The target is the bacterial ribonuclease VapC.

Target sequence: MFLLDTDTSSYVMKRLDKALVARVTDFAPGELKVSAVTAFELEFGARRSQRYEHLIRVIDAFLDNVEVLPFTLQAAREAGVIRADLAAVGNMIAAYDLLIAGHARALGATLVTNNIGEFSRVDHLSVDNWATTP

Starting binder sequence: MEIDEDFAEYLREEYPGKEVNPKDVIRKMLEVMGDIDPDSVEFVRFSAKNQRLAIAYIDEDGEEQVIFFKFDEEEAEKIKELL

In silico complex, binder last:
């Protein structure tokens, strides 16, 4: 089970990376997941653009190619635990990354991210980076 | 426009006895859609397992984009009728 973070999702849609495109295309619908938090961030990004109608069409097609998961109470509790743990050691990560990490951990999913260094700080979270793999 | 060989093979199976250029299929799909210039397409990736296309193109602002489509037997038949 793979949960894509927002930056990876954006990268898939915005880079002519043949290897990454092939990998994403080869997973069946529902094998790749995104959090509703990512959907919220993609909507914001599109709303900031002069070409909302085109970008939202690209985004909707991408979201149809994955499973969009609601941000559950369990995800919220996991994110709260992670936030407390990282605060205690002074090693905080960005707020939306925190939510996505909590969601991945609640699911027992591998988080796919371009930011291994940030997410590696989170205990009991499997992370992978697909953007650098041929 | 660089076409995934798996897509070409899939089209040979879906359009038996007909010589169909995979690029013409992609162009027709995008003409029906109306939002992407077929001449802007750089490459196409197809998953035979999932019957999904990824089309990589340059948009009107010069930005790289990748869009995903379902391309199953029903879609193949619809496009076939328009070729």
């Amino acid at each position: 089970m793979f949960l894509l973070d927002t930056d990876t999702s954006s990268y898939v849609m915005k880079r002519l990376d043949k290897a990454l495109v092939a990998r994403v295309t080869d997973f069946a619908p529902g094998e790749l997941k995104v959090s509703a938090v990512t959907a919220f961030e993609l909507e914001f990004g599109a709303r900031r653009s002069q070409r909302y109608e085109h970008l939202i069409r690209v985004i909707d097609a991408f979201l149809d190619n994955v499973e969009v998961l609601p941000f559950t109470l369990q995800a919220a509790r996991e994110a709260g635990v992670i936030r407390a743990d990282l605060a205690a050691v002074g090693n905080m990560i960005a707020a939306y990354d925190l939510l996505i990490a909590g969601h991945a951990r609640a699911l027992g999913a591998t988080l796919v991210t371009n930011n291994i260094g940030e997410f590696s700080r989170v205990d009991h979270l499997s992370v992978d980076n697909w953007a650098t793999t041929p | 426009m660089e076409i995934d060989e798996d897509f070409a093979e899939y089209l040979r199976e879906e359009y038996p006895g007909k010589e169909v250029n995979p690029k013409d299929v992609i162009r027709k799909m995008l003409e029906v859609m109306g939002d992407i210039d077929p001449d802007s397409v750089e490459f196409v990736r197809f998953s035979a397992k999932n019957q999904r296309l990824a089309i990589a193109y340059i948009d009107e602002d010069g930005e790289e984009q990748v869009i995903f489509f379902k391309f199953d037997e029903e879609e193949a038949e619809k496009i076939k009728e328009l070729l």

All structures here were computed rather than measured, so every effect on binding is a prediction.

## Positions 2 and 60

The first mutant put isoleucine in place of the binder's Glu2 and arginine in place of Glu60, both in loops. Glu2 had formed a salt bridge with the target's Lys18, while Glu60 only grazed its Arg51. Predicted binding was essentially unchanged, and the starting design remained the template, the best design so far. Ile2 gave up the bridge, and Arg60 lay against Arg51 despite their like charges, suggesting that these charge pairings mattered little.

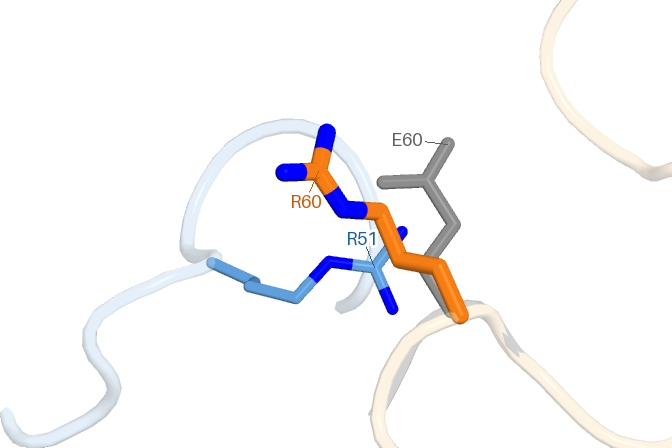
Arginine in place of Glu60 near Arg51, with the old side chain gray, the new one orange and the target blue. The close-ups each come from a single predicted structure, whose polar contacts are dashed; some don't hold up in repeat predictions, and the text doesn't count them.

## Positions 43 and 57

Next came asparagine in place of Phe43, on the binder's first strand, and alanine in place of Tyr57, on its second. Phe43 had rested against the target's Leu16, Lys18 and Val21, and Tyr57 had touched and hydrogen-bonded to its His54. A large predicted loss followed. The binder could no longer be placed with confidence, perhaps because two aromatic supports had gone at once.

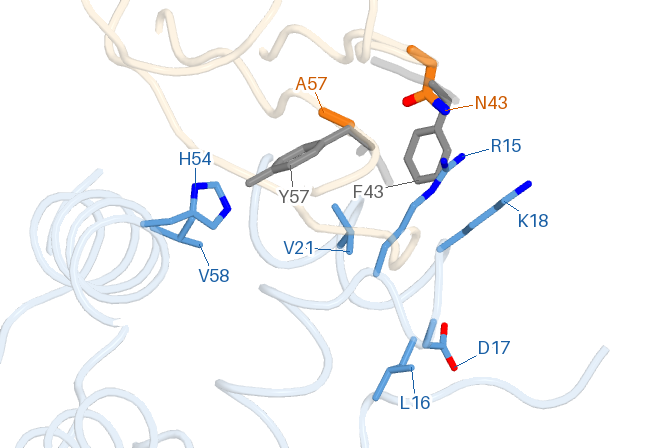
Asparagine in place of Phe43 and alanine in place of Tyr57, with target residues including Leu16, Lys18, Val21 and His54.

## Positions 45 and 65

This mutant carried tyrosine in place of Arg45 and leucine in place of Gln65, on the first and third strands. Arg45 had lain along the target's Val21, Ala22 and Thr25 and paired with Asp26, whereas Gln65 made only glancing contacts. The pair brought a predicted gain and became the template. Tyr45 covered Ala22, Thr25 and Asp26 and hydrogen-bonded to the last, as the binder's Ser47 and Lys49 now did too. Leu65 met the target's Leu55. Either the richer hydrogen bonding or the new nonpolar contact could have been responsible.

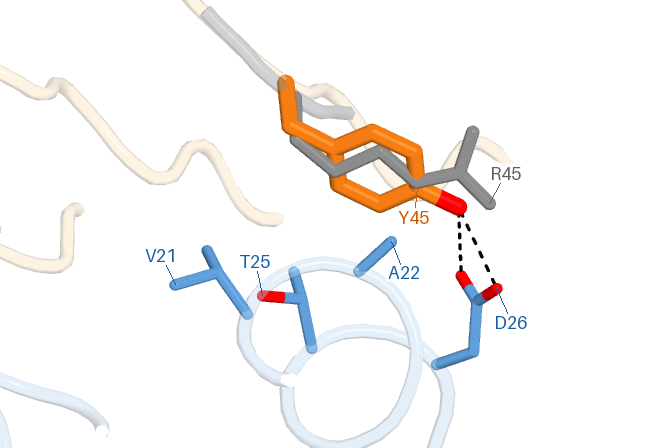
Tyrosine in place of Arg45, with the target's Val21, Ala22, Thr25 and Asp26.

## Position 50

Proline went in place of Asn50, a loop residue that had hydrogen-bonded to the target's backbone at Thr25, Asp26 and Phe27. The result was a predicted loss. Pro50 touched Phe27, Ala28 and Pro29, but proline cannot donate a hydrogen bond, and the binder's Lys49 also lost its bond to Asp26. Nonpolar contact apparently could not replace them.

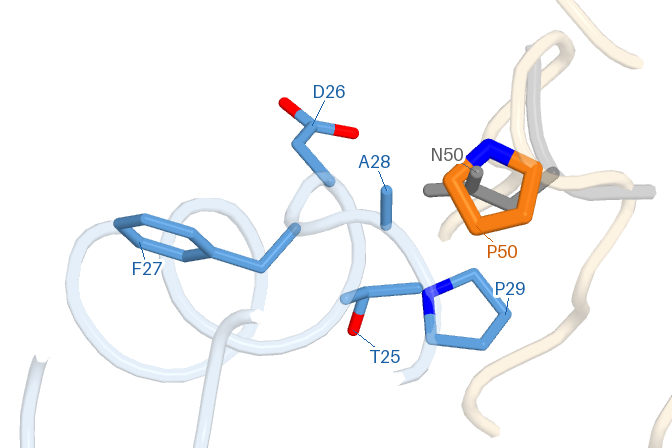
Proline in place of Asn50, with target residues Thr25 to Pro29.

## Positions 47 and 67

Two strand substitutions were combined: histidine in place of Ser47 and leucine in place of Ile67. Ser47 had touched the target's Thr25 and hydrogen-bonded to Asp26, and Ile67 had sat against its Val58 and Ala61. This too gave a predicted loss. His47 kept contact without the hydrogen bond, and Leu67 scarcely reached the target helix. Either change in shape may have spoiled the fit.

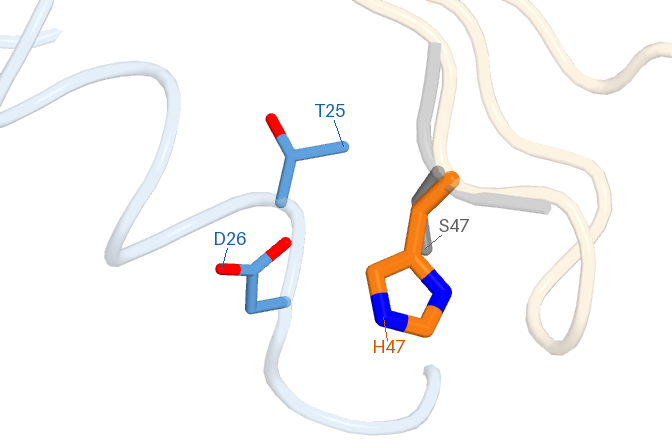
Histidine in place of Ser47, with the target's Thr25 and Asp26.

## Position 50 again

Histidine was tried in place of Asn50, the binder's link to the target backbone from Thr25 to Phe27. There was no clear predicted gain or loss, and the template stood. His50 kept a backbone hydrogen bond to Asp26 and spread across Asp26 to Pro29. Unlike proline, it could still act as a donor, which may explain the tolerance.

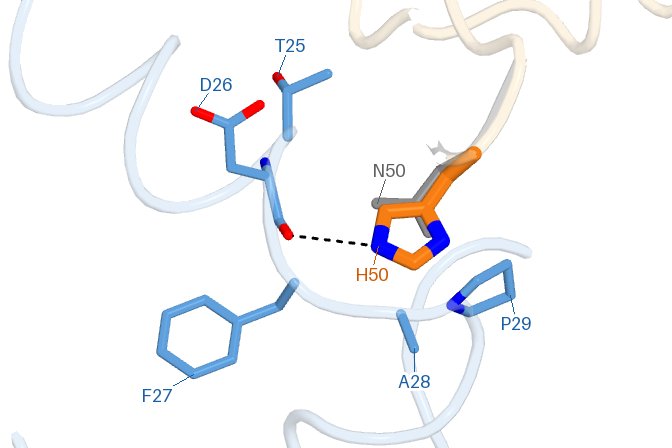
Histidine in place of Asn50, with target residues Thr25 to Pro29.

## Position 43

Tryptophan was put in place of Phe43, which in this template leaned only on the target's Lys18. With a predicted gain, the mutant became the new template. Trp43 spanned Leu16, Lys18 and Val21, and the binder's Phe68 also reached Val21. The larger ring system probably covered this mostly nonpolar patch more fully.

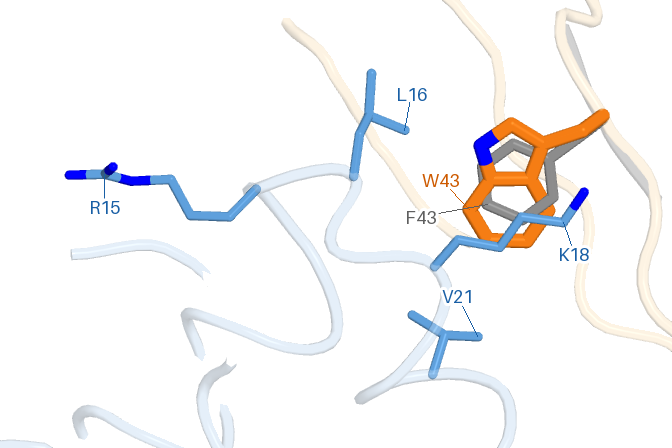
Tryptophan in place of Phe43, with the target's Arg15, Leu16, Lys18 and Val21.

## Positions 43 and 65

The next mutant had glutamate in place of Trp43 and glutamine in place of Leu65. The old residues had covered the target's Leu16, Lys18 and Val21, and its Leu55, respectively. The models indicated a loss. Glu43 formed a salt bridge with Arg15 instead, Gln65 only brushed the target, and the binder's Tyr45 lost its hydrogen bond. The added charge pairing seemingly could not repay the missing hydrophobic contact.

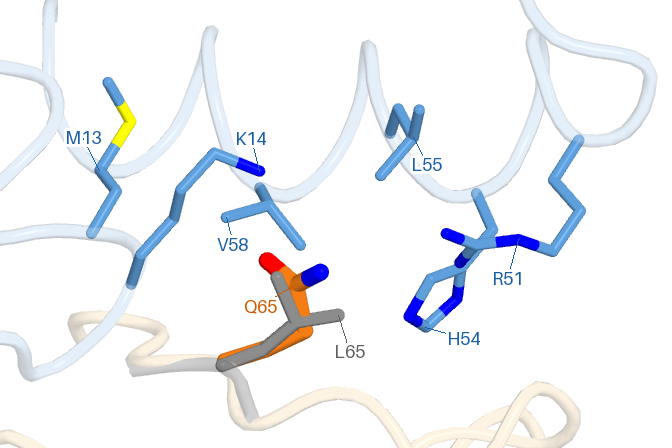
Glutamine in place of Leu65, with target residues including Met13, Leu55 and Val58.

## Positions 50 and 61

Lysine in place of Asn50 was paired with tyrosine in place of Asp61, another loop residue. Asn50 had bonded to the target backbone and touched Pro29, while Asp61 hardly met the target's Arg51. Together they produced a predicted loss. Tyr61 settled against Arg51, and Lys50 touched Asp26 and Ala28 but made no backbone hydrogen bond. That echoed the proline mutant, although Tyr61 may have contributed.

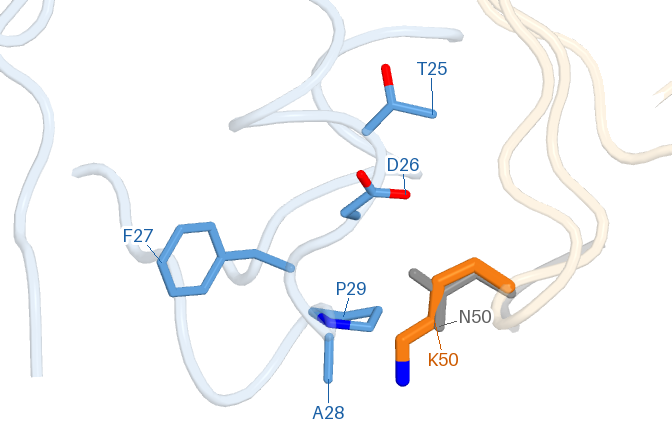
Lysine in place of Asn50, with target residues Thr25 to Pro29.

## Positions 35 and 45

Here the binder took threonine in place of Asp35 and valine in place of Tyr45. From its loop, Asp35 had hydrogen-bonded to the target's His54 and paired with Arg57; Tyr45 had covered Ala22, Thr25 and Asp26. Predicted binding held about level, so the template was kept. Thr35 made little contact, and Val45 touched Lys18, Ala22 and Thr25. A new salt bridge from the binder's Lys49 to Asp26 may have offset the loss of Tyr45's hydrogen bond.

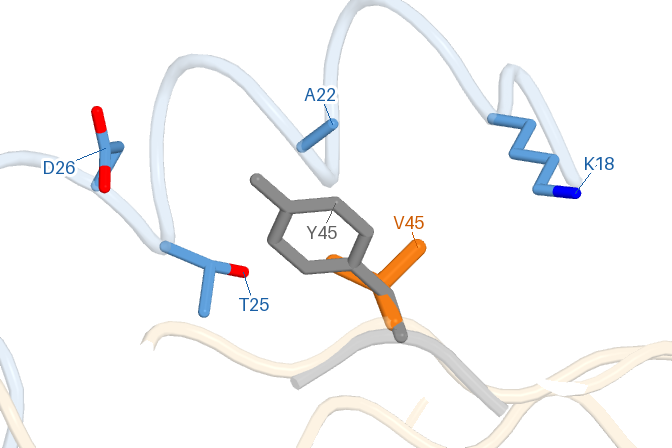
Valine in place of Tyr45, with the target's Lys18, Ala22, Thr25 and Asp26.

## Positions 43 and 67

This mutant used phenylalanine in place of Trp43 and valine in place of Ile67. Trp43 had bridged the target's Leu16, Lys18 and Val21, and Ile67 had contacted its Val58. A predicted loss resulted. Phe43 found no consistent contact, Val67 only skimmed Ala61, and the binder's Phe68 left Val21 and Ala61. The smaller side chains probably fell short, in keeping with the earlier advantage of tryptophan.

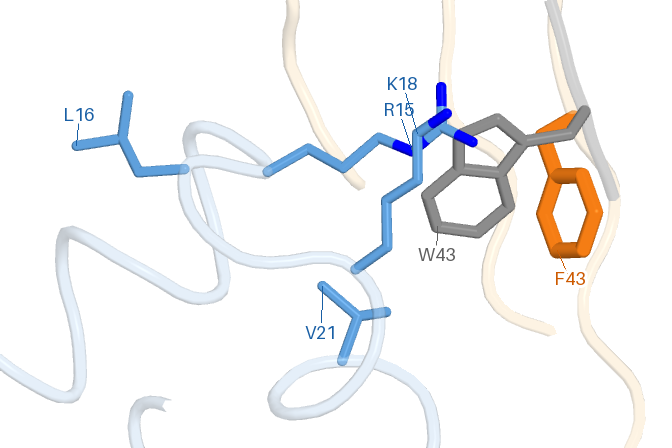
Phenylalanine in place of Trp43, with the target's Arg15, Leu16, Lys18 and Val21.

## Positions 45 and 57

Valine in place of Tyr45 returned, now with aspartate in place of Tyr57. The two tyrosines had touched and hydrogen-bonded to the target's Asp26 and His54, respectively. The predicted loss was large. Val45 made the same contacts as before, but Asp57 had no lasting hold on the target. Since valine had been tolerated alongside Thr35, removing Tyr57 was the likelier cause.

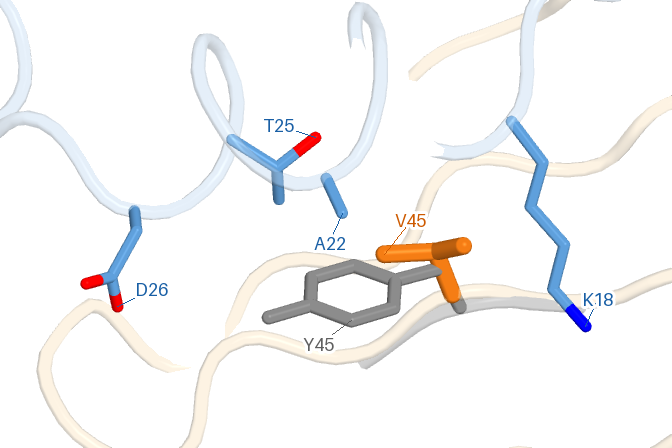
Valine in place of Tyr45, with the target's Lys18, Ala22, Thr25 and Asp26.

## Position 50 revisited

Arginine was tested in place of Asn50, which had bonded to the target backbone from Thr25 to Phe27 and touched Pro29. The prediction hardly moved, leaving the template as it was. Arg50 bonded to the backbone of Thr25 and Phe27 and lay over Asp26, Ala28 and Pro29. Histidine and arginine both retained backbone bonds while proline and lysine did not, so that bonding appeared to matter more than charge.

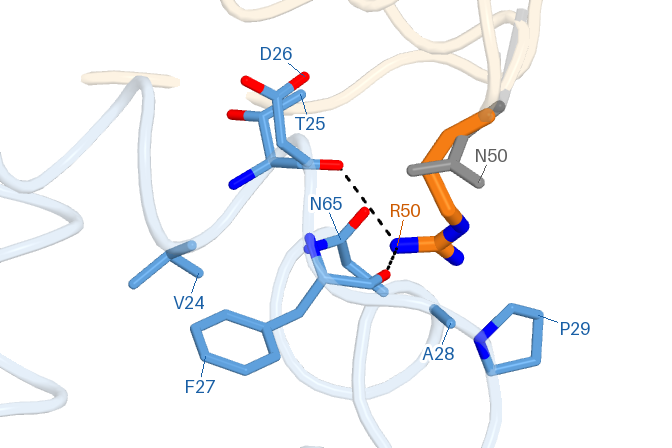
Arginine in place of Asn50, with target residues Val24 to Pro29 and Asn65.

## Positions 23 and 64

Glutamate in place of Lys23 came with isoleucine in place of Glu64. Lys23, in the binder's second helix, had no regular contact with the target, and Glu64, on the third strand, had touched its Leu16. A predicted gain made this mutant the template. Glu23 also stayed clear of the target, while Ile64 gave Leu16 a nonpolar partner. That better match was a plausible reason, though an indirect effect of Glu23 could not be excluded.

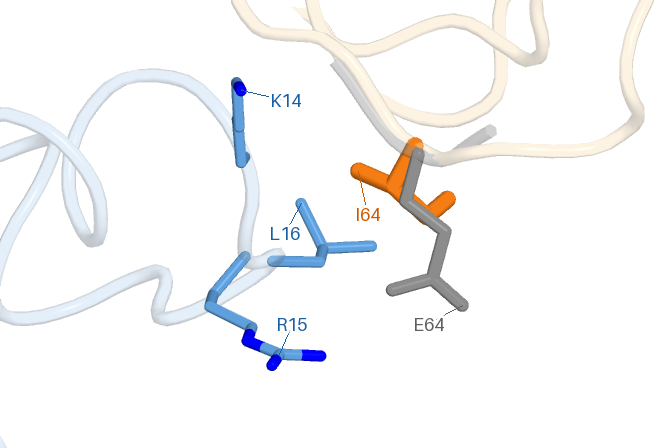
Isoleucine in place of Glu64, with the target's Lys14, Arg15 and Leu16.

## Position 36

Glutamine was introduced in place of Ile36, a loop residue in only faint contact with the target's His54. The mutant showed a predicted loss. Gln36 was just as distant, so its own contacts did not explain the result. Elsewhere, the binder's Asp35, Ser47 and Arg52 lost contacts, hinting at an indirect shift.

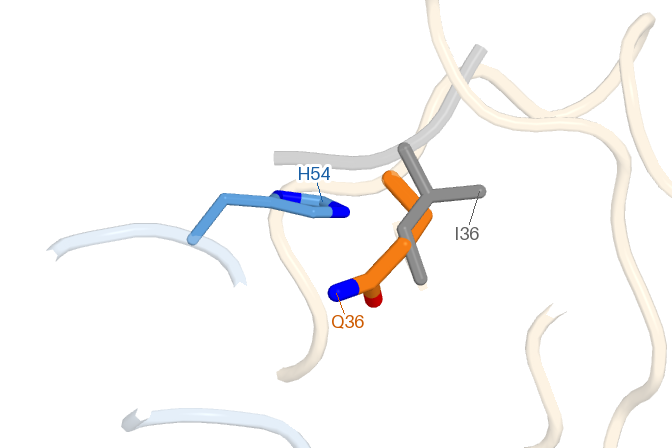
Glutamine in place of Ile36, with the target's His54.

## Positions 45 and 68

This mutant placed histidine in place of Tyr45 and methionine in place of Phe68. Tyr45 had covered the target's Ala22, Thr25 and Asp26, while Phe68, on the third strand, had nestled among its Val12, Thr25, Phe62 and Asn65. The outcome was a predicted loss. His45 preserved the hydrogen bond to Asp26, but Met68 reached only Phe62 and Asn65. Poorer filling of that site seemed the likelier cause, though neither substitution was tested alone.

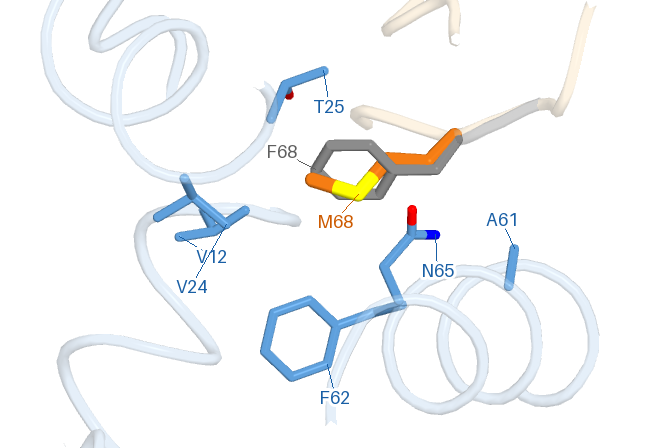
Methionine in place of Phe68, with target residues including Val12, Thr25, Phe62 and Asn65.

## What the predictions favor

The best design combined Glu23, Trp43, Tyr45, Ile64 and Leu65. It showed a large predicted gain over the start, with a confidently modeled interface.

Final binder sequence: MEIDEDFAEYLREEYPGKEVNPEDVIRKMLEVMGDIDPDSVEWVYFSAKNQRLAIAYIDEDGEILVIFFKFDEEEAEKIKELL

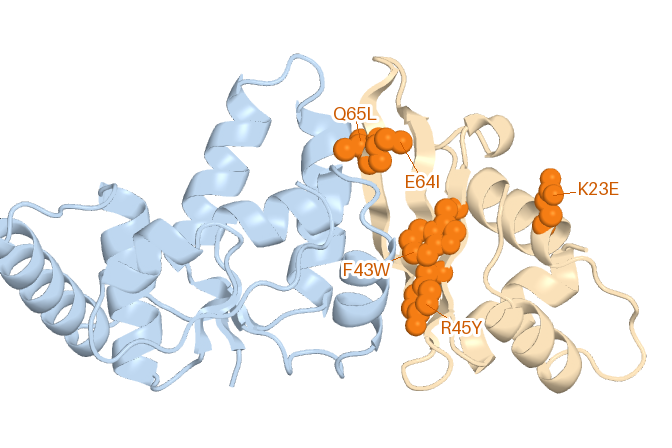
The final complex, with the target pale blue, the binder pale orange and the side chains changed from the start as orange spheres.

The predictions favored broad nonpolar coverage from the binder's strands, above all tryptophan at 43 over the target's Leu16, Lys18 and Val21. The best design also set Ile64 against the target's Leu16, Leu65 against Leu55, Ile67 against Val58 and Ala61, and Phe68 beside Val12 and Phe62. Its Val66, never varied, paired backbone to backbone with the target's Met13.

Among the binder's polar contacts, the models favored Tyr57 against the target's His54, a small hydrogen-bonding residue at 47 facing Asp26, and a side chain at 50 that bonded to the backbone around Asp26. Position 45 was more flexible, and the salt bridges from 2 and 35 appeared dispensable. The changes to avoid, mostly judged from paired substitutions, were shrinking the aromatics at 43 and 57, replacing Ile67 or Phe68, putting proline at 50 or glutamine at 36, and trading hydrophobic contact for a salt bridge.